Shaping an antibody Fv against the XisI protein

The starting design is an antibody Fv, a pair of heavy and light variable domains, set against XisI from Cyanophyceae. All structures here are models, so every effect on binding is a prediction and none is a measurement.

Target sequence: METITYQQLIKDIIENYAHKHPQDNDIETQIVCDTINNHYLLLYVGWQGEKQIYGCPIHVDIKDNKFWIQRDLTEQGIASQLLESGVSKENIVLGFRSPFNRKFTDFATP

Starting design: VH: QVQLQESGPGLVKPSQTLSLTCSFSGFSLSDPGVEVGWIRQPSGKGLEWLAHIRFINYKYYNPSLKSRLTISKDTSKNQVSLKITSVTAADTAVYFCARIEIQDRKIDSWGQGTLVTVSS VL: DIQMTQSTSSLSASVGDRVTITCRASQSIYGTLNWYQQKPGKAVKLLIYWASILESGVPSRFSGSGSGTDYTLTISSLQQEDFATYFCQQSYSGIYTFGQGTKLEIK

In silico complex, binder last:
């Protein structure tokens, strides 16, 4: 797949997740897509009572024409969505695993 | 130390609603990296996932049972509840609540389980 | 649903034996495979996640391997406390399914 196609794919995945998971009025969903440096994030920012809410359920980078999944708290899984969209497993890196532990997955180890 | 404890009615009549409560300690549902779920095991049989719930407003149900299941939480009390409507003998099982670590997609802490018998 | 099959429902062994338990998925699950130990009256215990990563506090005699559809749990030298039922579980794409279990019994 081309890099532009990868950018749109991850943007669509993040946007679809945000639409499926509406939050309470006091929690903002922020979608951050830096298409210049290829950083794609979903953030929750706000308050639940007196407890500050700051979380990042999705963080994906595109590096050297591969998806680097740095954080994935989605229940469906970002890797599985990428595979179902036709991305080869050789173009997916589980960035949230140590370089050593990546050797024991079916995905790329860059 | 992570601990989860189920409580339930023990005995429920057919067609009634089964209500279960999970009380937990050593973690909070306000942690976005964890969720609490329910798994059941009929006598002498395998394990069946039922539902899980997160700190954010999100619930996920086993599609084959979704119409009968309701999961809810009380984050301030560290409690998660499950209701199963219109129970039959097929719902007789040991019911476990458990913590899921979402990033690694692992069920890393389980309660002891509570037996629920549906008897007519 | 992804069906998980443990072809052996019961397995007899002696203390000190090397034991291997197998699990097959109905489709590729890309290593999203966990192993659990269940003993009567005890909480279920996670042993292995992501096919081969040992959970903290689990003895090193337990190991996991596999990829695609075929996965194994190995106990290198069986101990008395290892007699239990073992379940595999897939966590691919958010729906969790379990194998039927393999009961490991004293010979």
């Amino acid at each position: 797949m081309e890099t532009i196609t990868y950018q749109q794919l991850i943007k669509d995945i993040i946007e679809n997740y945000a639409h499926k998971h509406p939050q309470d009025n006091d929690i903002e969903t922020q979608i951050v897509c830096d298409t210049i440096n290829n950083h794609y994030l979903l953030l929750y920012v706000g308050w639940q009572g007196e407890k500050q809410i700051y979380g990042c359920p999705i963080h994906v980078d595109i590096k050297d024409n591969k998806f680097w999944i740095q954080r994935d708290l989605t229940e469906q899984g970002i890797a599985s969505q990428l595979l179902e969209s036709g991305v080869s497993k050789e173009n997916i890196v589980l960035g949230f695993r140590s370089p050593f532990n990546r050797k024991f997955t079916d995905f790329a180890t860059p | 130390q992570v601990q989860l404890q189920e409580s339930g009615p023990g005995l429920v009549k057919p067609s009634q609603t089964l209500s279960l409560t999970c009380s937990f300690s050593g973690f909070s549902l306000s942690d976005p990296g964890v969720e609490v779920g329910w798994i059941r095991q009929p006598s002498g049989k395998g394990l069946e996932w039922l539902a899980h719930i997160r700190f954010i407003n999100y619930k996920y149900y086993n599609p084959s049972l979704k119409s009968r299941l309701t999961i809810s939480k009380d984050t301030s009390k560290n409690q998660v509840s499950l209701k199963i409507t219109s129970v039959t003998a097929a719902d007789t099982a040991v019911y476990f609540c458990a913590r899921i670590e979402i990033q690694d997609r692992k069920i890393d802490s389980w309660g002891q389980g509570t037996l629920v018998t549906v008897s007519s | 649903d992804i069906q998980m099959t443990q072809s052996t429902s019961s397995l007899s062994a002696s203390v000190g034996d090397r034991v291997t338990i197998t699990c097959r998925a109905s489709q590729s699950i890309y290593g999203t495979l966990n192993w659990y130990q269940q003993k009567p009256g005890k909480a279920v215990k996670l042993l292995i996640y992501w096919a081969s990563i040992l959970e903290s506090g689990v003895p090193s005699r337990f190991s996991g391997s596999g990829s695609g559809t075929d996965y194994t749990l190995t106990i290198s030298s069986l101990q008395q406390e290892d007699f239990a039922t073992y379940f595999c579980q897939q966590s691919y794409s958010g729906i969790y399914t379990f194998g039927q279990g393999t009961k490991l019994e004293i010979k």

Numbering runs sequentially along each chain and follows no antibody scheme. Binder residues are labelled heavy or light, and all others belong to the target.

CDR-H3 lies along target residues D72 to E75. Heavy Q103 and heavy R105 hydrogen-bond to the backbone of this stretch, heavy I102 rests against L73, and heavy D104 forms a salt bridge with R97. CDR-H2 also meets L73 and E75, and extends to Y17, H21, Q23, Y44 and I53. In the light chain, light Y30 lies against L83, D106 and F107, while CDR-L2 covers L94, R97, N101 and F104. Light Y92 touches S80, and light G94 shares a backbone hydrogen bond with E75.

Each round makes one or more swaps in the parent sequence, meaning the best design so far, and is judged against it.

Round 1. Heavy R54→K, in CDR-H2, is predicted to be neutral. Lysine keeps the arginine's hydrogen bonds to target Y17 and the backbone of L73. It no longer lies against E75, but heavy H52 picks up that contact. One long, positive hydrogen-bond donor appears to stand in for another, and the parent sequence stays as it is.

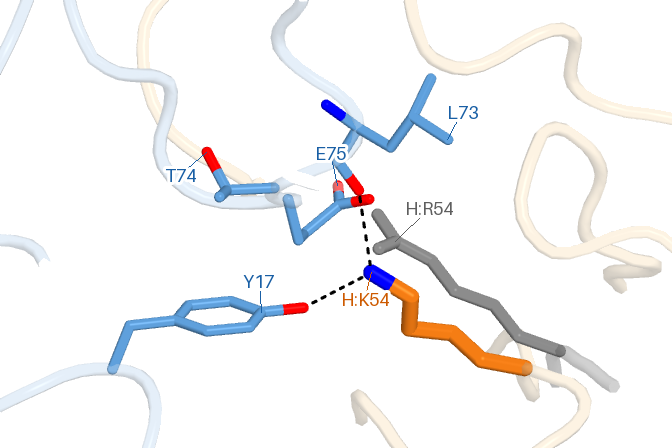
Heavy R54→K with target Y17, L73, T74 and E75, showing the old side chain in gray, the new one in orange and the target residues in blue. Here and below, any dashes link polar atoms that lie close in one sampled model; the text follows the consensus of the predictions, so the two can differ.

Round 2. With light S52→A, in CDR-L2, predicted binding is improved. Both serine and alanine sit against target F104, so the contacts alone do not explain the gain. A small nonpolar side chain may suit a phenyl ring better than a hydroxyl, which is costly to withdraw from water. The alanine is carried forward.

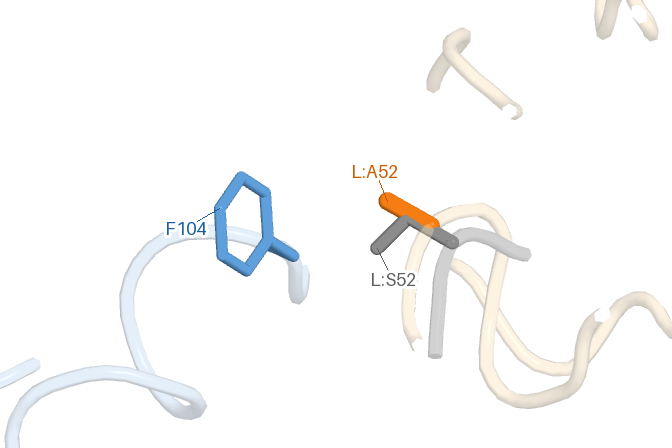
Light S52→A beside target F104.

Round 3. Heavy Y58→H, in CDR-H2, leaves predicted binding unchanged. In the parent sequence, the tyrosine lies against target H21 and E75 and hydrogen-bonds to H21. Histidine gives up that bond and the E75 contact, settling against Y17 and H21. The smaller ring seems an even trade and is not adopted.

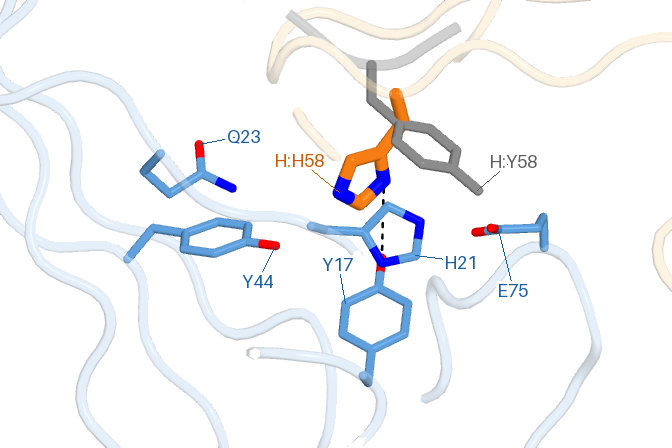
Heavy Y58→H among target Y17, H21, Q23, Y44 and E75.

Round 4. Light I53→F, in CDR-L2, is predicted to be beneficial. Isoleucine touches target R97 and N101, and phenylalanine keeps these while reaching F104 and T105. Meanwhile light A52 eases away from F104, and light Y30 from D106. The broad ring probably covers this partly aromatic surface well enough to outweigh those losses, and it joins the parent sequence.

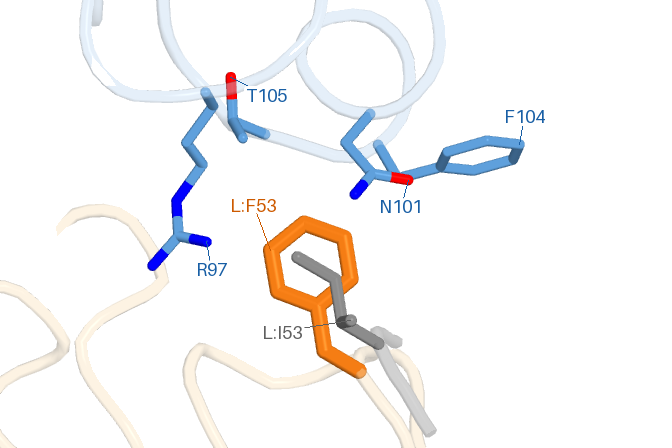
Light I53→F with target R97, N101, F104 and T105.

Round 5. After light Y30→R, in CDR-L1, predicted binding is sharply reduced. The tyrosine rests against target L83, K89 and F107, whereas arginine retains only L83 and forms a salt bridge with D106. Other packing is lost too: light W50 with F107, light F53 with T105, and light Y92 with S80. A new charge pair apparently cannot repay the loss of a well-seated ring, so the tyrosine stays.

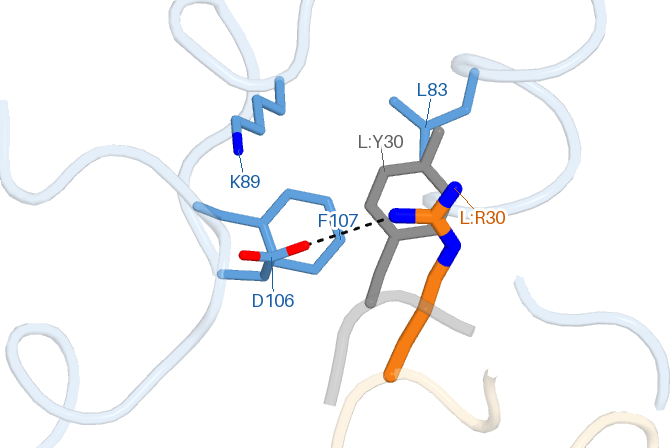
Light Y30→R with target L83, K89, D106 and F107.

Round 6. Heavy R105→S / light G94→D, in CDR-H3 and CDR-L3, is predicted to be strongly deleterious. In the parent sequence, the arginine hydrogen-bonds to the backbone of target T74 and E75, and the glycine bonds backbone to backbone with E75. The variant cannot be placed reliably on the target, so its contacts are unknown. Serine may be too short to reach, and aspartate may be repelled by E75, but the two effects cannot be separated. Both swaps are dropped.

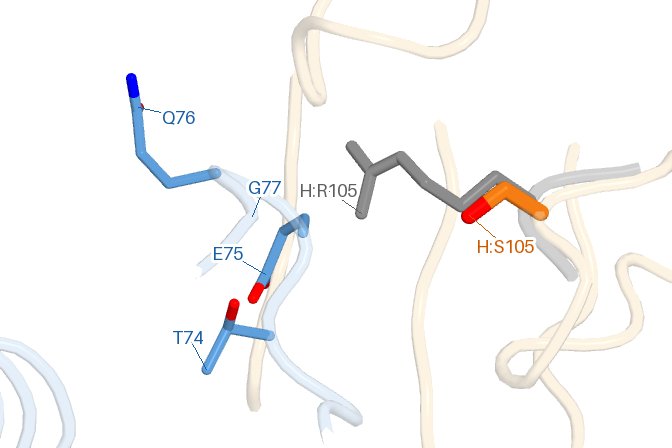
Heavy R105→S with target T74, E75, Q76 and G77, the variant being superimposed on the earlier design's pose.

Round 7. Heavy P32→E / heavy I56→L, in CDR-H1 and CDR-H2, improves predicted binding. Proline only grazes target L73, while glutamate lies against it, hydrogen-bonds to the backbone of C56 and forms a salt bridge with R71. Leucine keeps the isoleucine's contact with Y44 but loses Q23, and elsewhere light Y92 gains a hydrogen bond to E84. The well-partnered carboxylate is a plausible source of the gain, although neither swap is tested alone. Both are carried forward.

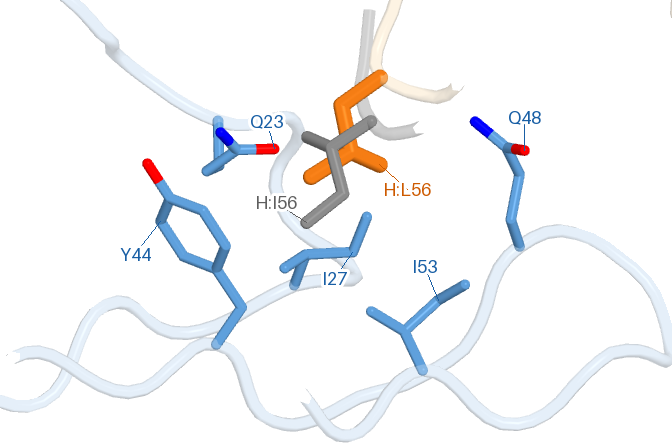
Heavy I56→L with target Q23, I27, Y44, Q48 and I53.

Round 8. With heavy Q103→W / heavy R105→N, both in CDR-H3, predicted binding is greatly reduced. The glutamine ordinarily bonds to the backbone of target D72 and touches F96, while the arginine holds the backbone of T74 and E75. No dependable binding arrangement emerges for the variant. Tryptophan may be too bulky, asparagine too short, or both, and the parent sequence is retained.

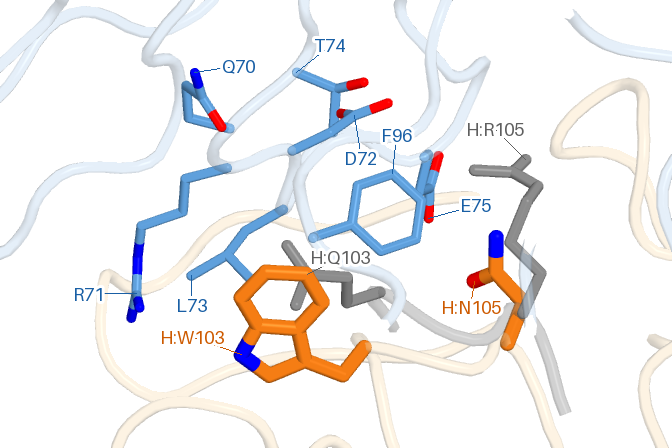
Heavy Q103→W / heavy R105→N with target Q70, R71, D72, L73, T74, E75 and F96.

Round 9. Heavy E35→R / light T32→I, in CDR-H1 and CDR-L1, is predicted to be beneficial. Neither original residue has a lasting contact with the target. The arginine forms a salt bridge with target E75 and bonds to the backbone of L73, while the isoleucine just brushes S80. CDR-H2 adjusts, with hydrogen bonds gained from heavy H52 to E75, heavy R54 to Y17, and heavy Y58 to the P22 backbone. In exchange, heavy R54 loses its bond to L73, heavy Y58 its bond to Y44, and heavy F55 its contact with K51. Replacing an acid with a base near E75 plausibly helps, though that swap is not isolated. Both enter the parent sequence.

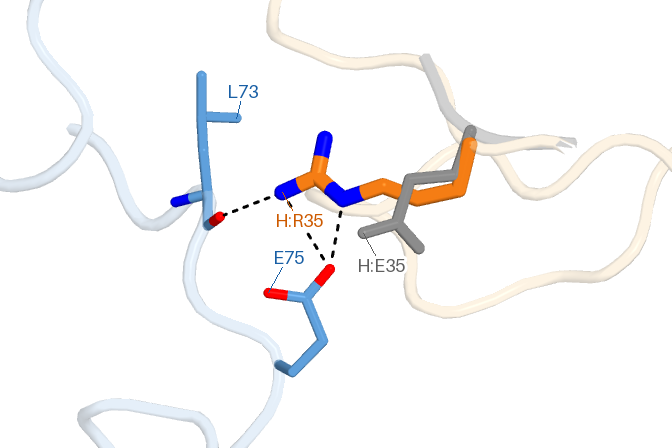
Heavy E35→R with target L73 and E75.

Round 10. Heavy R54→D leaves predicted binding unchanged. The arginine's hydrogen bond to target Y17 disappears and aspartate finds no stable partner, while heavy Y58 gains packing against P22. Tolerance of a charge reversal suggests that the Y17 bond contributes little. The swap is not kept.

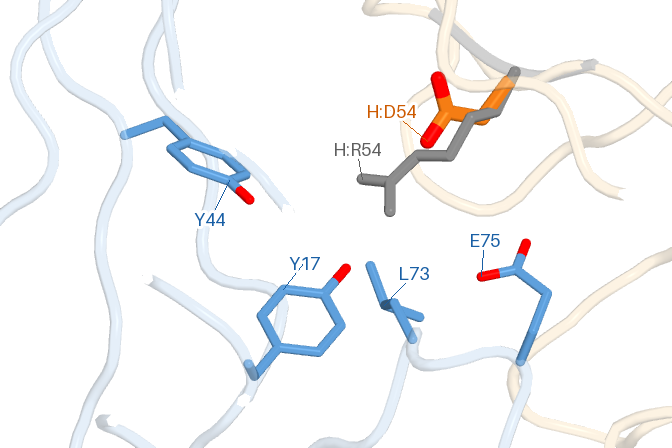
Heavy R54→D with target Y17, Y44, L73 and E75.

Round 11. Light F53→L is predicted to be neutral. Leucine still touches target R97, N101 and F104 but misses T105, and light I32 gains a contact with F107. Both leucine and phenylalanine reach F104, which the original isoleucine does not, so that reach may matter more than aromaticity. Phenylalanine remains.

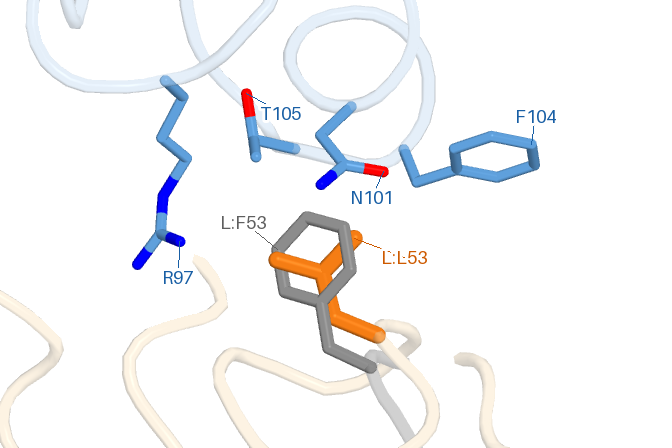
Light F53→L with target R97, N101, F104 and T105.

Round 12. For heavy L56→F / light A52→V, predicted binding is unchanged. Where leucine meets target Y44, phenylalanine also spreads over Q23, I27 and I53. Valine sits against F104, which alanine by now only skims. The added contact brings no evident benefit, for reasons the structures do not reveal, and neither swap is kept.

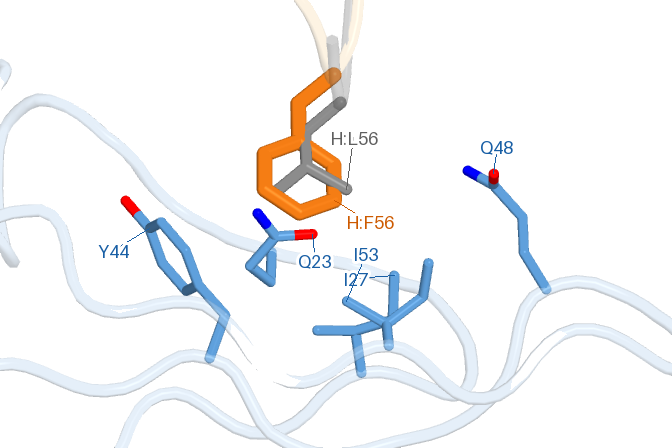
Heavy L56→F with target Q23, I27, Y44, Q48 and I53.

Round 13. Heavy R105→K has a neutral predicted effect. Lysine reproduces the arginine's hydrogen bonds to the backbone of target T74 and E75. Together with rounds 6 and 8, this suggests that the site favors a long, positive donor, although each of those rounds includes a second swap. Arginine stays in the parent sequence.

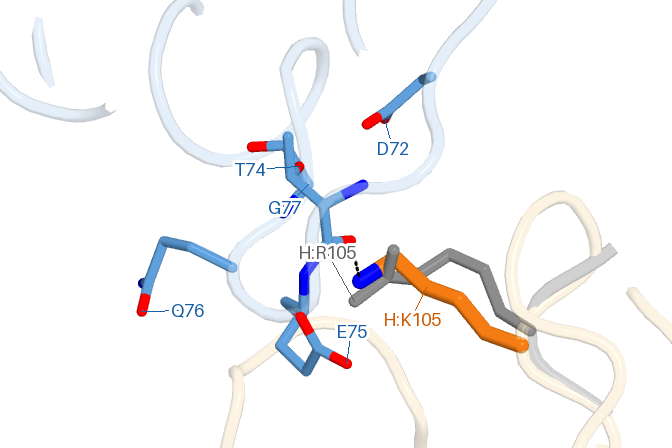
Heavy R105→K with target D72, T74, E75, Q76 and G77.

Round 14. Heavy H52→Y / heavy Y58→G, both in CDR-H2, is predicted to be neutral. The new tyrosine leans on target E75 without the histidine's hydrogen bond, and heavy I102 loses touch with E75. Glycine gives up the old tyrosine's packing against H21 and its bonds to the backbone of H21 and P22. New contacts may compensate, as heavy R54 meets Y44 and heavy F55 meets Q48 and K51. The pair is set aside.

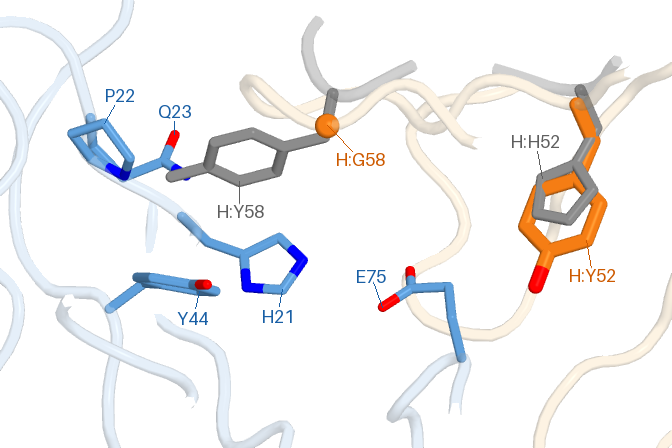
Heavy H52→Y / heavy Y58→G with target H21, P22, Q23, Y44 and E75.

Round 15. Heavy R54→A / heavy Y58→H leaves predicted binding unchanged. Alanine loses the bond to target Y17. Histidine stays against H21, adds Y44, and trades the tyrosine's backbone bonds for one to Q23, while heavy E32 gains packing against C56. Both swapped positions again appear permissive, and the parent sequence stands.

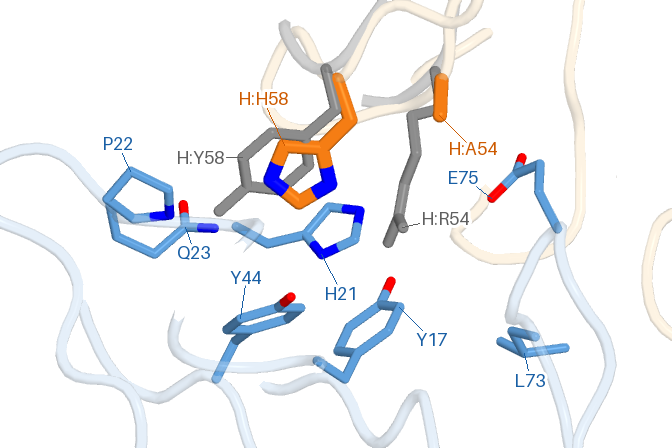
Heavy R54→A / heavy Y58→H with target Y17, H21, P22, Q23, Y44, L73 and E75.

Round 16. Heavy H52→Y, now alone, is predicted to be neutral. Packing again replaces the hydrogen bond to target E75. Heavy I102 loses E75 and heavy Y58 loses its bond to the H21 backbone, while heavy F55 gains K51 and heavy L56 gains I53. This suggests that round 14 does not hide a large gain cancelled by a large loss. Histidine is retained.

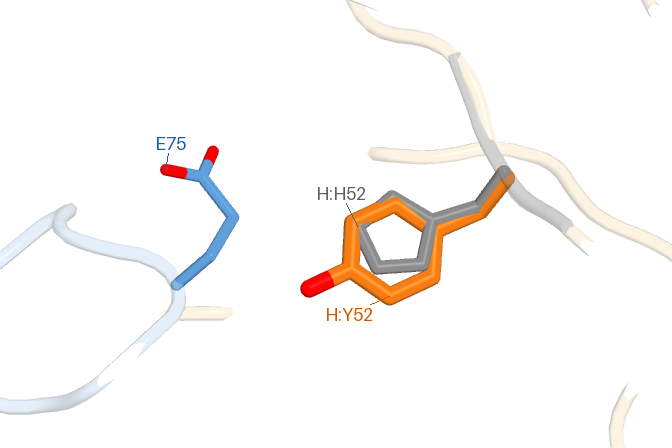
Heavy H52→Y beside target E75.

Round 17. With heavy R54→D / heavy Y58→H, predicted binding is unchanged. Aspartate gives up the bond to target Y17 and makes no lasting contact. Histidine rests against H21 and bonds to Q23 in place of the H21 and P22 backbone. The exact hydrogen-bond pattern here seems to matter little, and neither swap is adopted.

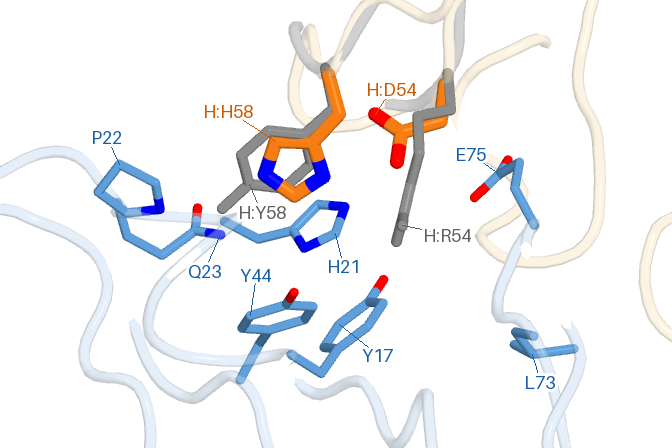
Heavy R54→D / heavy Y58→H with target Y17, H21, P22, Q23, Y44, L73 and E75.

The best design overall is the parent sequence established in round 9, carrying heavy P32→E / heavy E35→R / heavy I56→L / light T32→I / light S52→A / light I53→F. Its predicted binding is greatly improved over the start, and its interface is modelled with confidence.

Final design: VH: QVQLQESGPGLVKPSQTLSLTCSFSGFSLSDEGVRVGWIRQPSGKGLEWLAHIRFLNYKYYNPSLKSRLTISKDTSKNQVSLKITSVTAADTAVYFCARIEIQDRKIDSWGQGTLVTVSS VL: DIQMTQSTSSLSASVGDRVTITCRASQSIYGILNWYQQKPGKAVKLLIYWAAFLESGVPSRFSGSGSGTDYTLTISSLQQEDFATYFCQQSYSGIYTFGQGTKLEIK

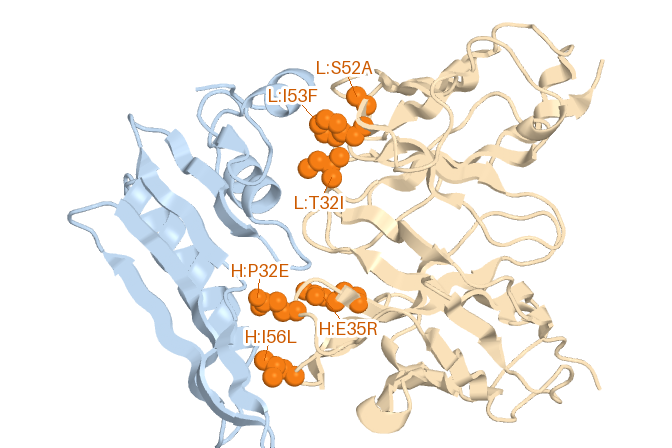
The whole final complex, with the target in pale blue, the binder in pale orange and the side chains that differ from the start as orange spheres.

What does XisI want from a binder? The predictions favor a polar grip on target D72 to E75, with heavy Q103 and a long, positive side chain at heavy 105, either arginine or lysine, bonding to the backbone. Around this they favor complementary charges: heavy E32 facing target R71 and heavy R35 facing target E75, though each arrives with a companion swap. Heavy D104 pairs with target R97 in both the starting and final models but is never varied.

On the light chain, the predictions favor nonpolar and aromatic packing. That means tyrosine at light 30 against target L83 and F107, a small nonpolar residue at light 52, and phenylalanine or leucine at light 53 to reach target F104. Heavy positions 52, 54, 56 and 58 accept varied side chains with little predicted effect, so a visible contact need not be an important one. The changes the predictions disfavor are trading the light Y30 ring for arginine, and shortening heavy 105 together with either an acid at light 94 or a bulky ring at heavy 103.